# A minibinder for the helical face of a TerB family protein

The binder covers a helical surface on a TerB family tellurite resistance protein from Bacteroidales. Leucines and aromatic rings give this surface a hydrophobic middle, bordered by charged and polar side chains.

Target sequence: MLQQRKKDYLIRLLEELMKSIHKLVDKREKLSPAEREGILNDAFTFFVTNFEVTESDTIDDLSEKIPDVELLEQYARLLMIRSDESDTLNTPDLKRALQIVEYLEAADKTYSWDKVVLREDILHRLDSSNQVNSI

Starting binder, 64 residues: SSLEEAIEKAFDLADELEEEMKERGYSRSQIIKFGIKFLKLLDKMEKDGLSYEEFSERLRELVQ

Predicted complex (target, then binder):
């Protein structure tokens, strides 16, 4: 009962985070820089607080710390979004996000349109970062 | 156990406060921040032996 109450609360909180993340990525939304930073900070704080993830975690560490495949997918998405919000190239975030998606594709045979789109979005950003010409 | 009862009450209180925040028009960001702080405070109650009375007082302060 108690572990189920905590799990149910985490899922509900994740649903609210997902709504906020969707607003951050929706280019039609007119969010201030402070609002954008706030959404990112809240989302990373959720994962740090609840799963003790660190910036040095390997994919093996992450999969052990975040065993729920849906949550781990959202962490990969969050890394991609943090890369988008960076003023400088953030290839490490993108490479980590790709590693997570590749792990999930191998570990979870359930087809998900979101995962297919996420992989392609990450790859597109990696191709662009490798071809950046500063003018 | 009394800890188990305190934790159950803590989730009940968090649900009530979250509903009040939604009714008062708190933003999604404010509700998320509340939830994260609630989970941190709950962890402290479990590990540090914080009483439910102390927990509930601190949690209500987050909504003000």
């Amino acid at each position: 009962m108690l572990q189920q109450r905590k799990k149910d609360y985490l899922i509900r909180l994740l649903e609210e985070l997902m709504k906020s993340i969707h607003k951050l990525v929706d280019k039609r939304e007119k969010l201030s820089p402070a609002e954008r930073e706030g959404i990112l900070n809240d989302a990373f704080t959720f994962f740090v607080t609840n799963f003790e993830v660190t910036e040095s975690d390997t994919i093996d560490d992450l999969s052990e710390k975040i065993p729920d495949v849906e949550l781990l997918e959202q962490y990969a998405r969050l890394l991609m979004i943090r890369s988008d919000e960076s003023d400088t190239l953030n290839t490490p975030d993108l490479k980590r996000a790709l590693q997570i998606v590749e792990y999930l594709e191998a570990a979870d045979k359930t087809y998900s349109w979101d995962k297919v789109v996420l992989r392609e979005d990450i790859l597109h950003r990696l191709d662009s970062s490798n071809q950046v010409n500063s003018i | 156990s009394s800890l188990e009862e305190a934790i159950e009450k803590a989730f009940d209180l968090a649900d009530e406060l979250e509903e009040e925040m939604k009714e008062r028009g708190y933003s999604r960001s404010q509700i998320i921040k509340f939830g994260i702080k609630f989970l941190k405070l709950l962890d402290k109650m479990e590990k540090d032996g914080l009483s439910y009375e102390e927990f509930s007082e601190r949690l209500r302060e987050l909504v003000q």

All structures and binding outcomes here are computed, and none has been measured.

The binder's first helix lays Phe11 against target Arg5, Lys6 and Tyr9, while its acidic residues pair with target Arg5 and Arg12. Its second helix runs from target Glu16 and Leu17 past Asp42 and Phe46 to Thr49. Each variant is built on, and compared with, the best design so far, called the template. All substitutions are in the binder.

## The second helix

Predicted affinity after I36L is essentially unchanged. Binder Ile36 touches target Asp42, Phe46 and Thr49, whereas leucine keeps Phe46 and reaches Leu13. Binder Glu46 also gains a salt bridge to target Lys6. The two similarly sized hydrophobic side chains seem interchangeable here, and the starting design remains the template.

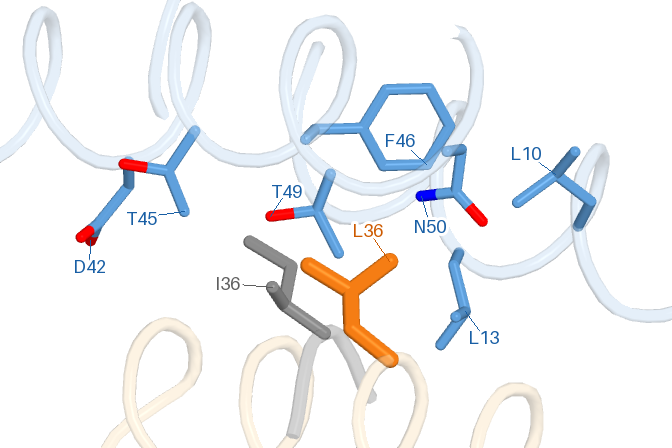
I36L among target Leu13, Asp42, Phe46 and Thr49, with the old side chain gray, the new one orange and target residues blue. Only one of the repeated predictions is pictured each time, with dashes for its possible hydrogen bonds; a bond that most other predictions lack is treated as absent in the text.

Modelled binding after F38I and K40Y is worse than the template's, so neither is kept. Binder residue 38 still meets target Tyr9, but without an aromatic ring. Binder Lys40 rests against target Thr49, which tyrosine only grazes. Either change could weaken packing, despite a new salt bridge from binder Glu46 to target Lys6.

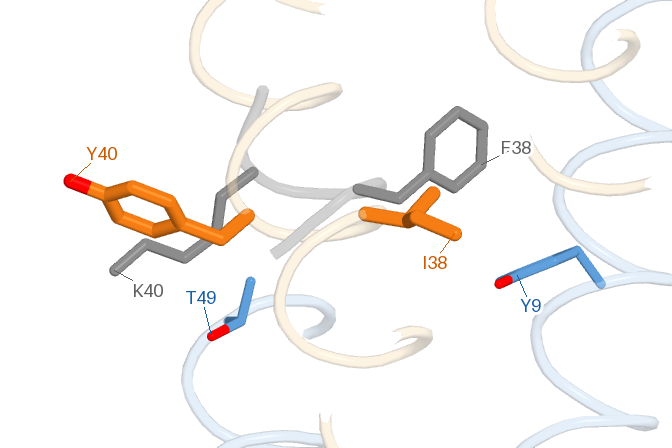
F38I and K40Y beside target Tyr9 and Thr49.

Once L39M and D43N are made, the binder is expected to grip more tightly, and this variant becomes the template. Methionine keeps leucine's contacts with target Tyr9 and Leu10 and adds Lys6. Binder Asp43 has no stable partner, while asparagine hydrogen-bonds to the backbone of target Thr49. Methionine's flexible reach and the amide's ability to donate a hydrogen bond may both contribute.

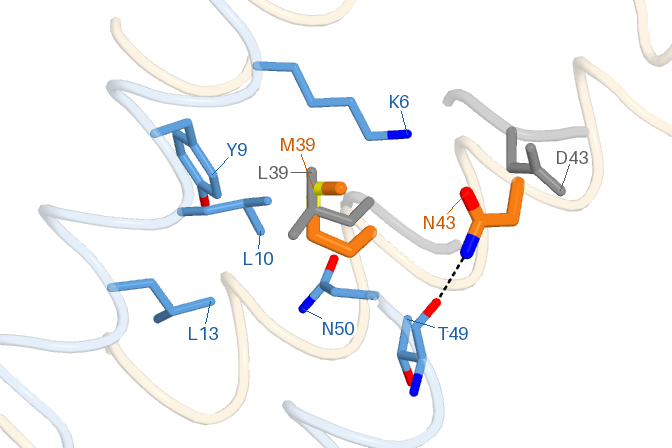
L39M and D43N with target Lys6, Tyr9, Leu10 and Thr49.

Computed affinity after R28I and I32F is sharply reduced, and the template stays. Replacing binder Arg28 trades a salt bridge with target Glu16 for contact with Leu17, and removes a positive charge near target Lys19 and Lys23. Binder Phe32 keeps target Leu13 and Leu17 but exchanges Glu16 for Phe46. Farther off, binder Asp12 and Asp15 lose their bridges to target Arg5, suggesting a disturbance that spreads across the interface.

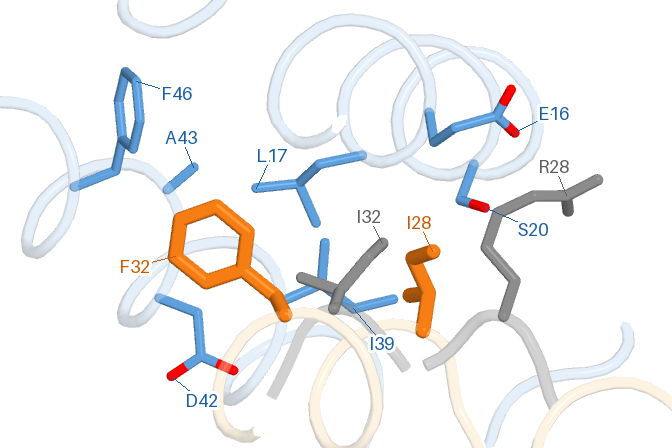
R28I and I32F near target Glu16, Leu17 and Phe46.

## Around target Tyr9 and Lys6

Predicted binding after F11I and E18L is far worse, and both are dropped. The substitutions remove the ring lying against target Arg5, Lys6 and Tyr9, along with the carboxylate that bonds to target Tyr9 and Arg12. The variant cannot be placed reliably on the target, so its new contacts are unknown.

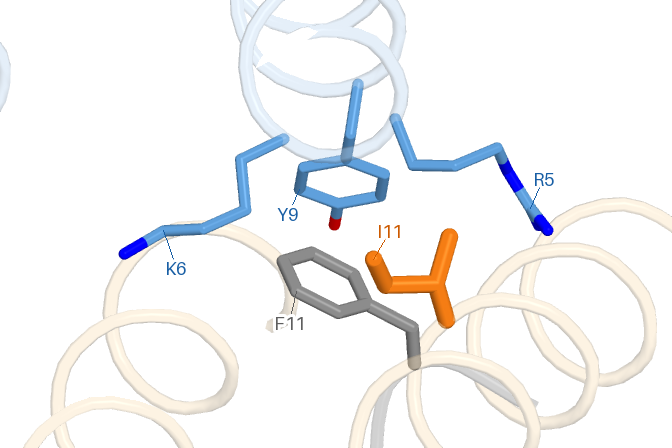
F11I beside target Arg5, Lys6 and Tyr9.

With F38L and M39N, the modelled grip is much looser, and the template is retained. Binder Leu38 still touches target Tyr9. Binder Asn39 hydrogen-bonds to target Asn50 but gives up methionine's packing against Lys6, Tyr9 and Leu10, and binder Asn43 loses its bond to target Thr49. The new polar contact probably cannot repay these losses, though the missing ring at position 38 may also matter.

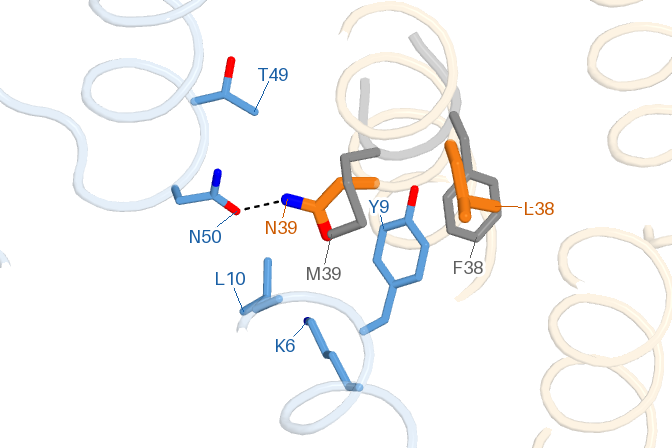
F38L and M39N with target Lys6, Tyr9, Leu10 and Asn50.

Predicted affinity after F11D, F38I and M39N falls steeply, and none is carried forward. No dependable bound arrangement emerges. In the template, all three binder residues pack against target Tyr9, so smaller or polar replacements plausibly dismantle its hydrophobic surroundings.

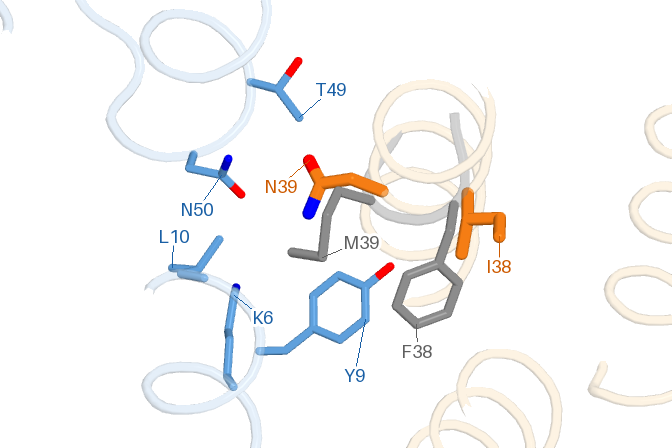
F38I and M39N near target Lys6, Tyr9 and Leu10, with the variant laid onto the earlier design's pose.

Computed binding after E18F alone is far worse than the template's. Binder Glu18 packs against and hydrogen-bonds to target Tyr9, and forms a salt bridge with Arg12. Phenylalanine lies against target Arg12 and Glu16 but can make neither polar interaction. This site appears to need the carboxylate more than bulk, and glutamate stays.

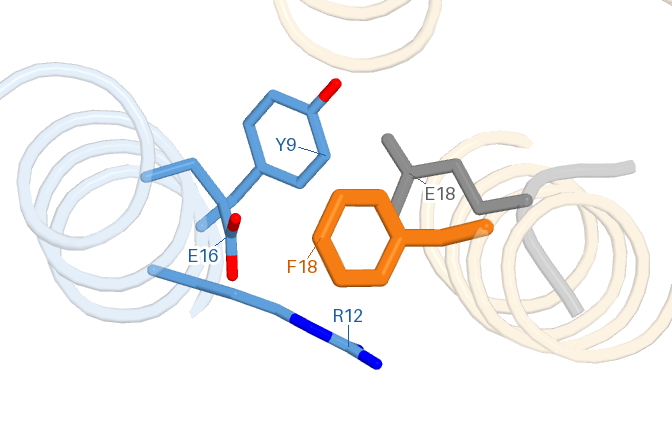
E18F among target Tyr9, Arg12 and Glu16.

Once L42Y is made, the binder is predicted to hold the target more tightly, and the substitution joins the template. Binder Leu42 makes no lasting target contact, whereas tyrosine packs against target Lys6. Binder Asn43 also gains hydrogen bonds to target Lys6 and Asn50. The longer aromatic side chain likely offers a surface for the lysine's hydrocarbon stem.

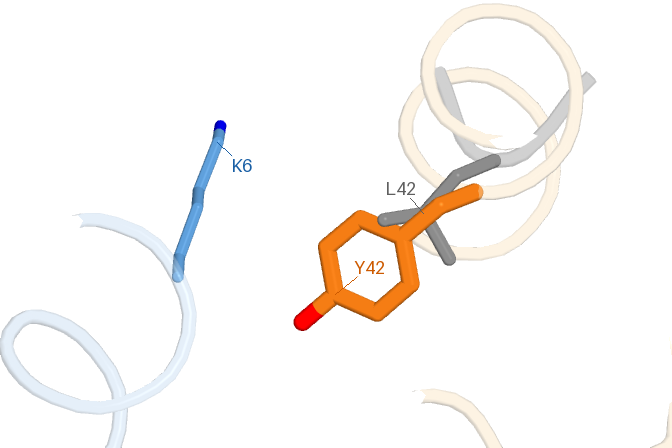
L42Y next to target Lys6.

## The hydrophobic middle and the Arg5 edge

Modelled affinity after I32D, K40Q and Y42Q is greatly reduced, leaving the template in place. The binder adopts a different pose. Its residue 32 leaves target Glu16 and Leu17 for Tyr9, its residue 40 moves from target Thr49 to Lys65 and Pro67, and its residue 42 loses target Lys6. An aspartate beside a leucine and another acid may disfavor the original pose, but its effect is not isolated.

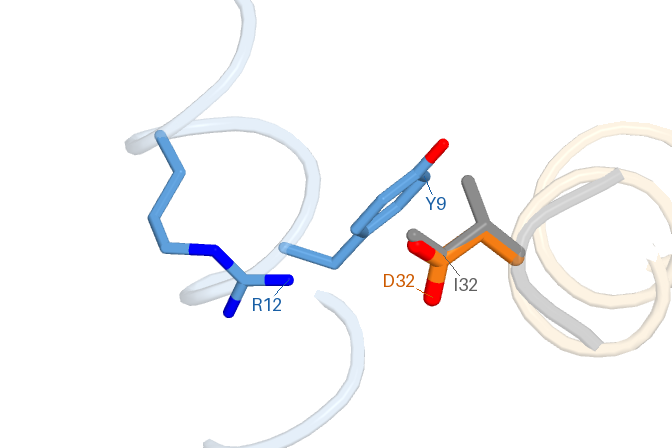
I32D with target Tyr9 and Arg12, with the old binder laid onto the new pose.

Binding after F11Y and I36T is predicted to be far worse, so both are set aside. Binder Tyr11 keeps the ring's contacts with target Arg5, Lys6 and Tyr9, while binder residue 36 shifts from target Asp42 to Thr49. Binder Asn43 and Glu46 lose their links to target Asn50 and Lys6, respectively. Burying either new hydroxyl could be costly, but the contacts do not clearly explain so large a drop.

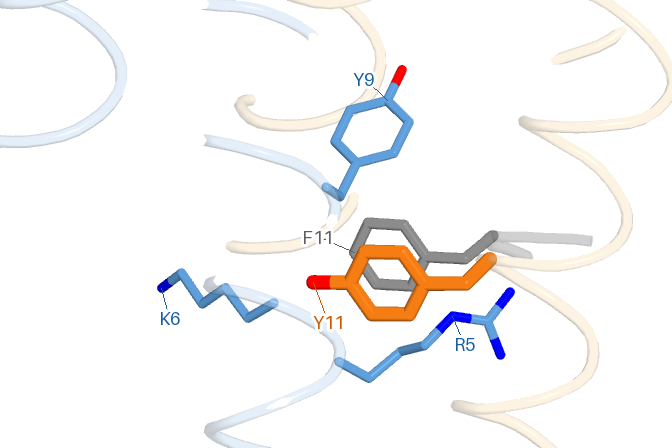
F11Y against target Arg5, Lys6 and Tyr9.

With F11Q, I32S and I36H, the expected grip is far looser, and the template stands. Binder Gln11 hydrogen-bonds to target Arg5 but no longer covers Lys6 or Tyr9. Binder Ser32 loses target Glu16 and Leu17, while binder His36 turns from target Asp42 to Leu13, Leu17 and Phe46. Salt bridges from binder Glu8 to target Arg5 and from binder Asp15 to target Arg12 also disappear. Lost hydrophobic packing is a likely contributor.

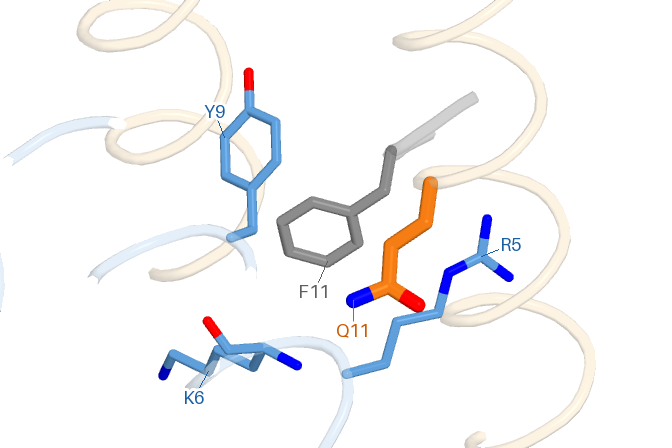
F11Q beside target Arg5, Lys6 and Tyr9.

Predicted affinity after E8L and M39Q is about the same, and neither is adopted. Binder Leu8 replaces a salt bridge to target Arg5 with packing against Met1, Leu2 and Arg5. Binder Gln39 keeps target Tyr9, trades Lys6 and Leu10 for Leu13, and hydrogen-bonds to Asn50. Binder Lys40 and Asn43 lose contacts too, so gains and losses may cancel.

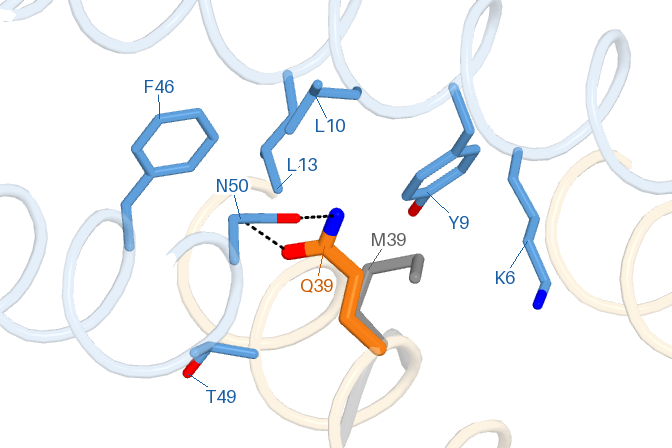
M39Q with target Tyr9, Leu13 and Asn50.

## The second helix and its flanks

Computed binding after S29Q, I36L and F55L is better, and all three enter the template. Binder Ser29 has no consistent partner, but the longer glutamine hydrogen-bonds to target Ser20 and Asp42 and touches Ile39. Binder Leu36 keeps target Asp42 and adds Thr45 and Phe46, although binder Asn43 loses its bonds to target Lys6 and Asn50. Position 55, on the binder's third helix, stays out of the interface. Gln29 is a plausible contributor, since I36L alone is neutral in the starting design, but the credit cannot be separated.

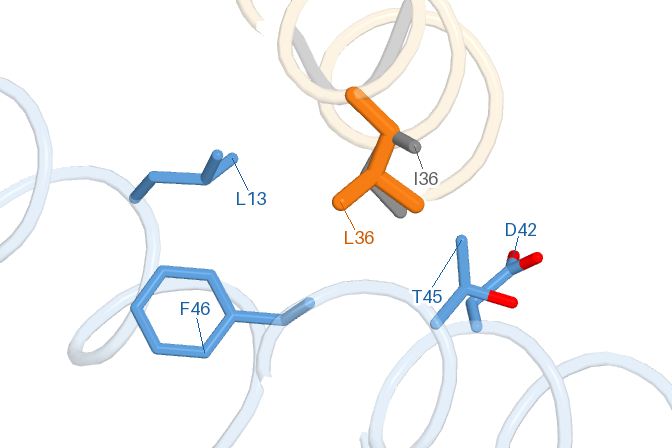
I36L among target Leu13, Asp42, Thr45 and Phe46.

Once F38W is made, the binder is expected to grip about as tightly as the template, which keeps Phe38. Either ring rests against target Tyr9. Binder Asn43 regains its bonds to target Lys6 and Asn50, while binder Met39 loses target Asn50 and binder Lys47 loses a salt bridge to target Glu52. The larger ring seems to fit without net benefit.

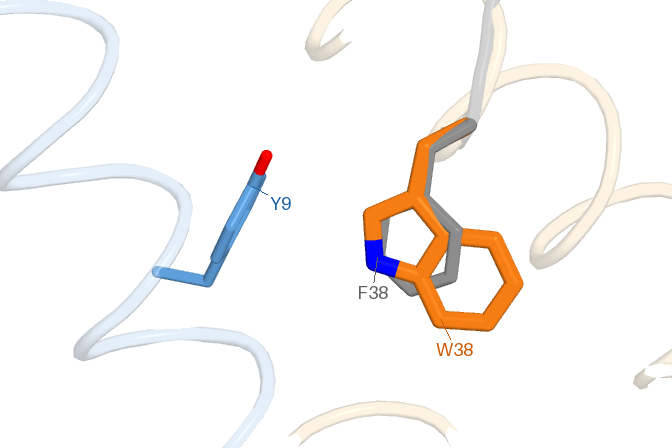
F38W beside target Tyr9.

Modelled affinity after Y26K and L62A is effectively unchanged, and neither is kept. These binder positions, in a loop and the third helix respectively, make no persistent target contact before or after, which may explain the tolerance. Binder Glu18 loses its contacts with target Tyr9, hinting that its bridge to target Arg12 is its more important interaction.

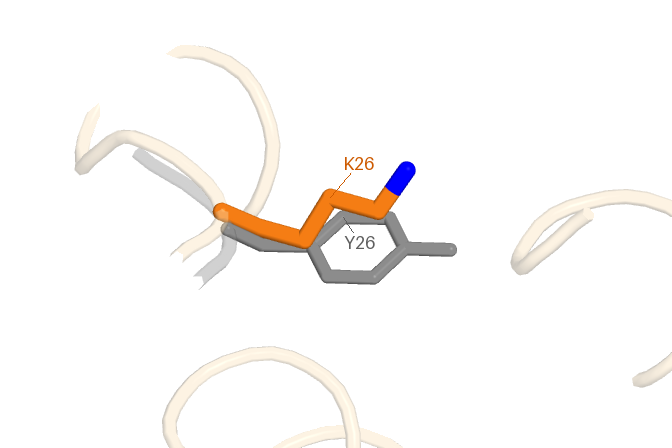
Y26K, with no target residue near enough to be drawn.

## The whole interface

The best design carries S29Q, I36L, L39M, L42Y, D43N and F55L. Its predicted binding is far better than the starting design's, and its interface is modelled with confidence.

Final binder: SSLEEAIEKAFDLADELEEEMKERGYSRQQIIKFGLKFMKLYNKMEKDGLSYEELSERLRELVQ

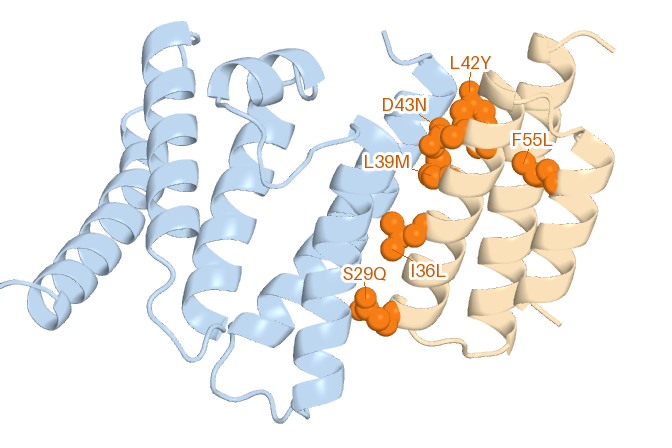
The final complex, with the target pale blue, the binder pale orange and side chains that differ from the start as orange spheres.

The predictions favor hydrophobic cover around target Tyr9 and Lys6, supplied by binder Phe11, an aromatic ring at 38, Met39 and Tyr42. Of these, only Tyr42 has a benefit shown in isolation, and glutamine at 39 is tolerated alongside E8L. They also favor aliphatic side chains at binder positions 32 and 36, facing target Leu13, Leu17 and Phe46.

Around that middle, the models favor acids on the binder's first helix facing target Arg5 and Arg12, with the clearest evidence for binder Glu18. Amides at binder positions 29 and 43 supply hydrogen bonds, and each belongs to a variant with better predicted binding.

The predictions argue against replacing binder Glu18 with a hydrophobic residue. They also caution against changing binder Phe11, Arg28 or Ile32, removing the ring at 38, or placing a polar residue at 36 or asparagine at 39, though these warnings all rest on combined substitutions.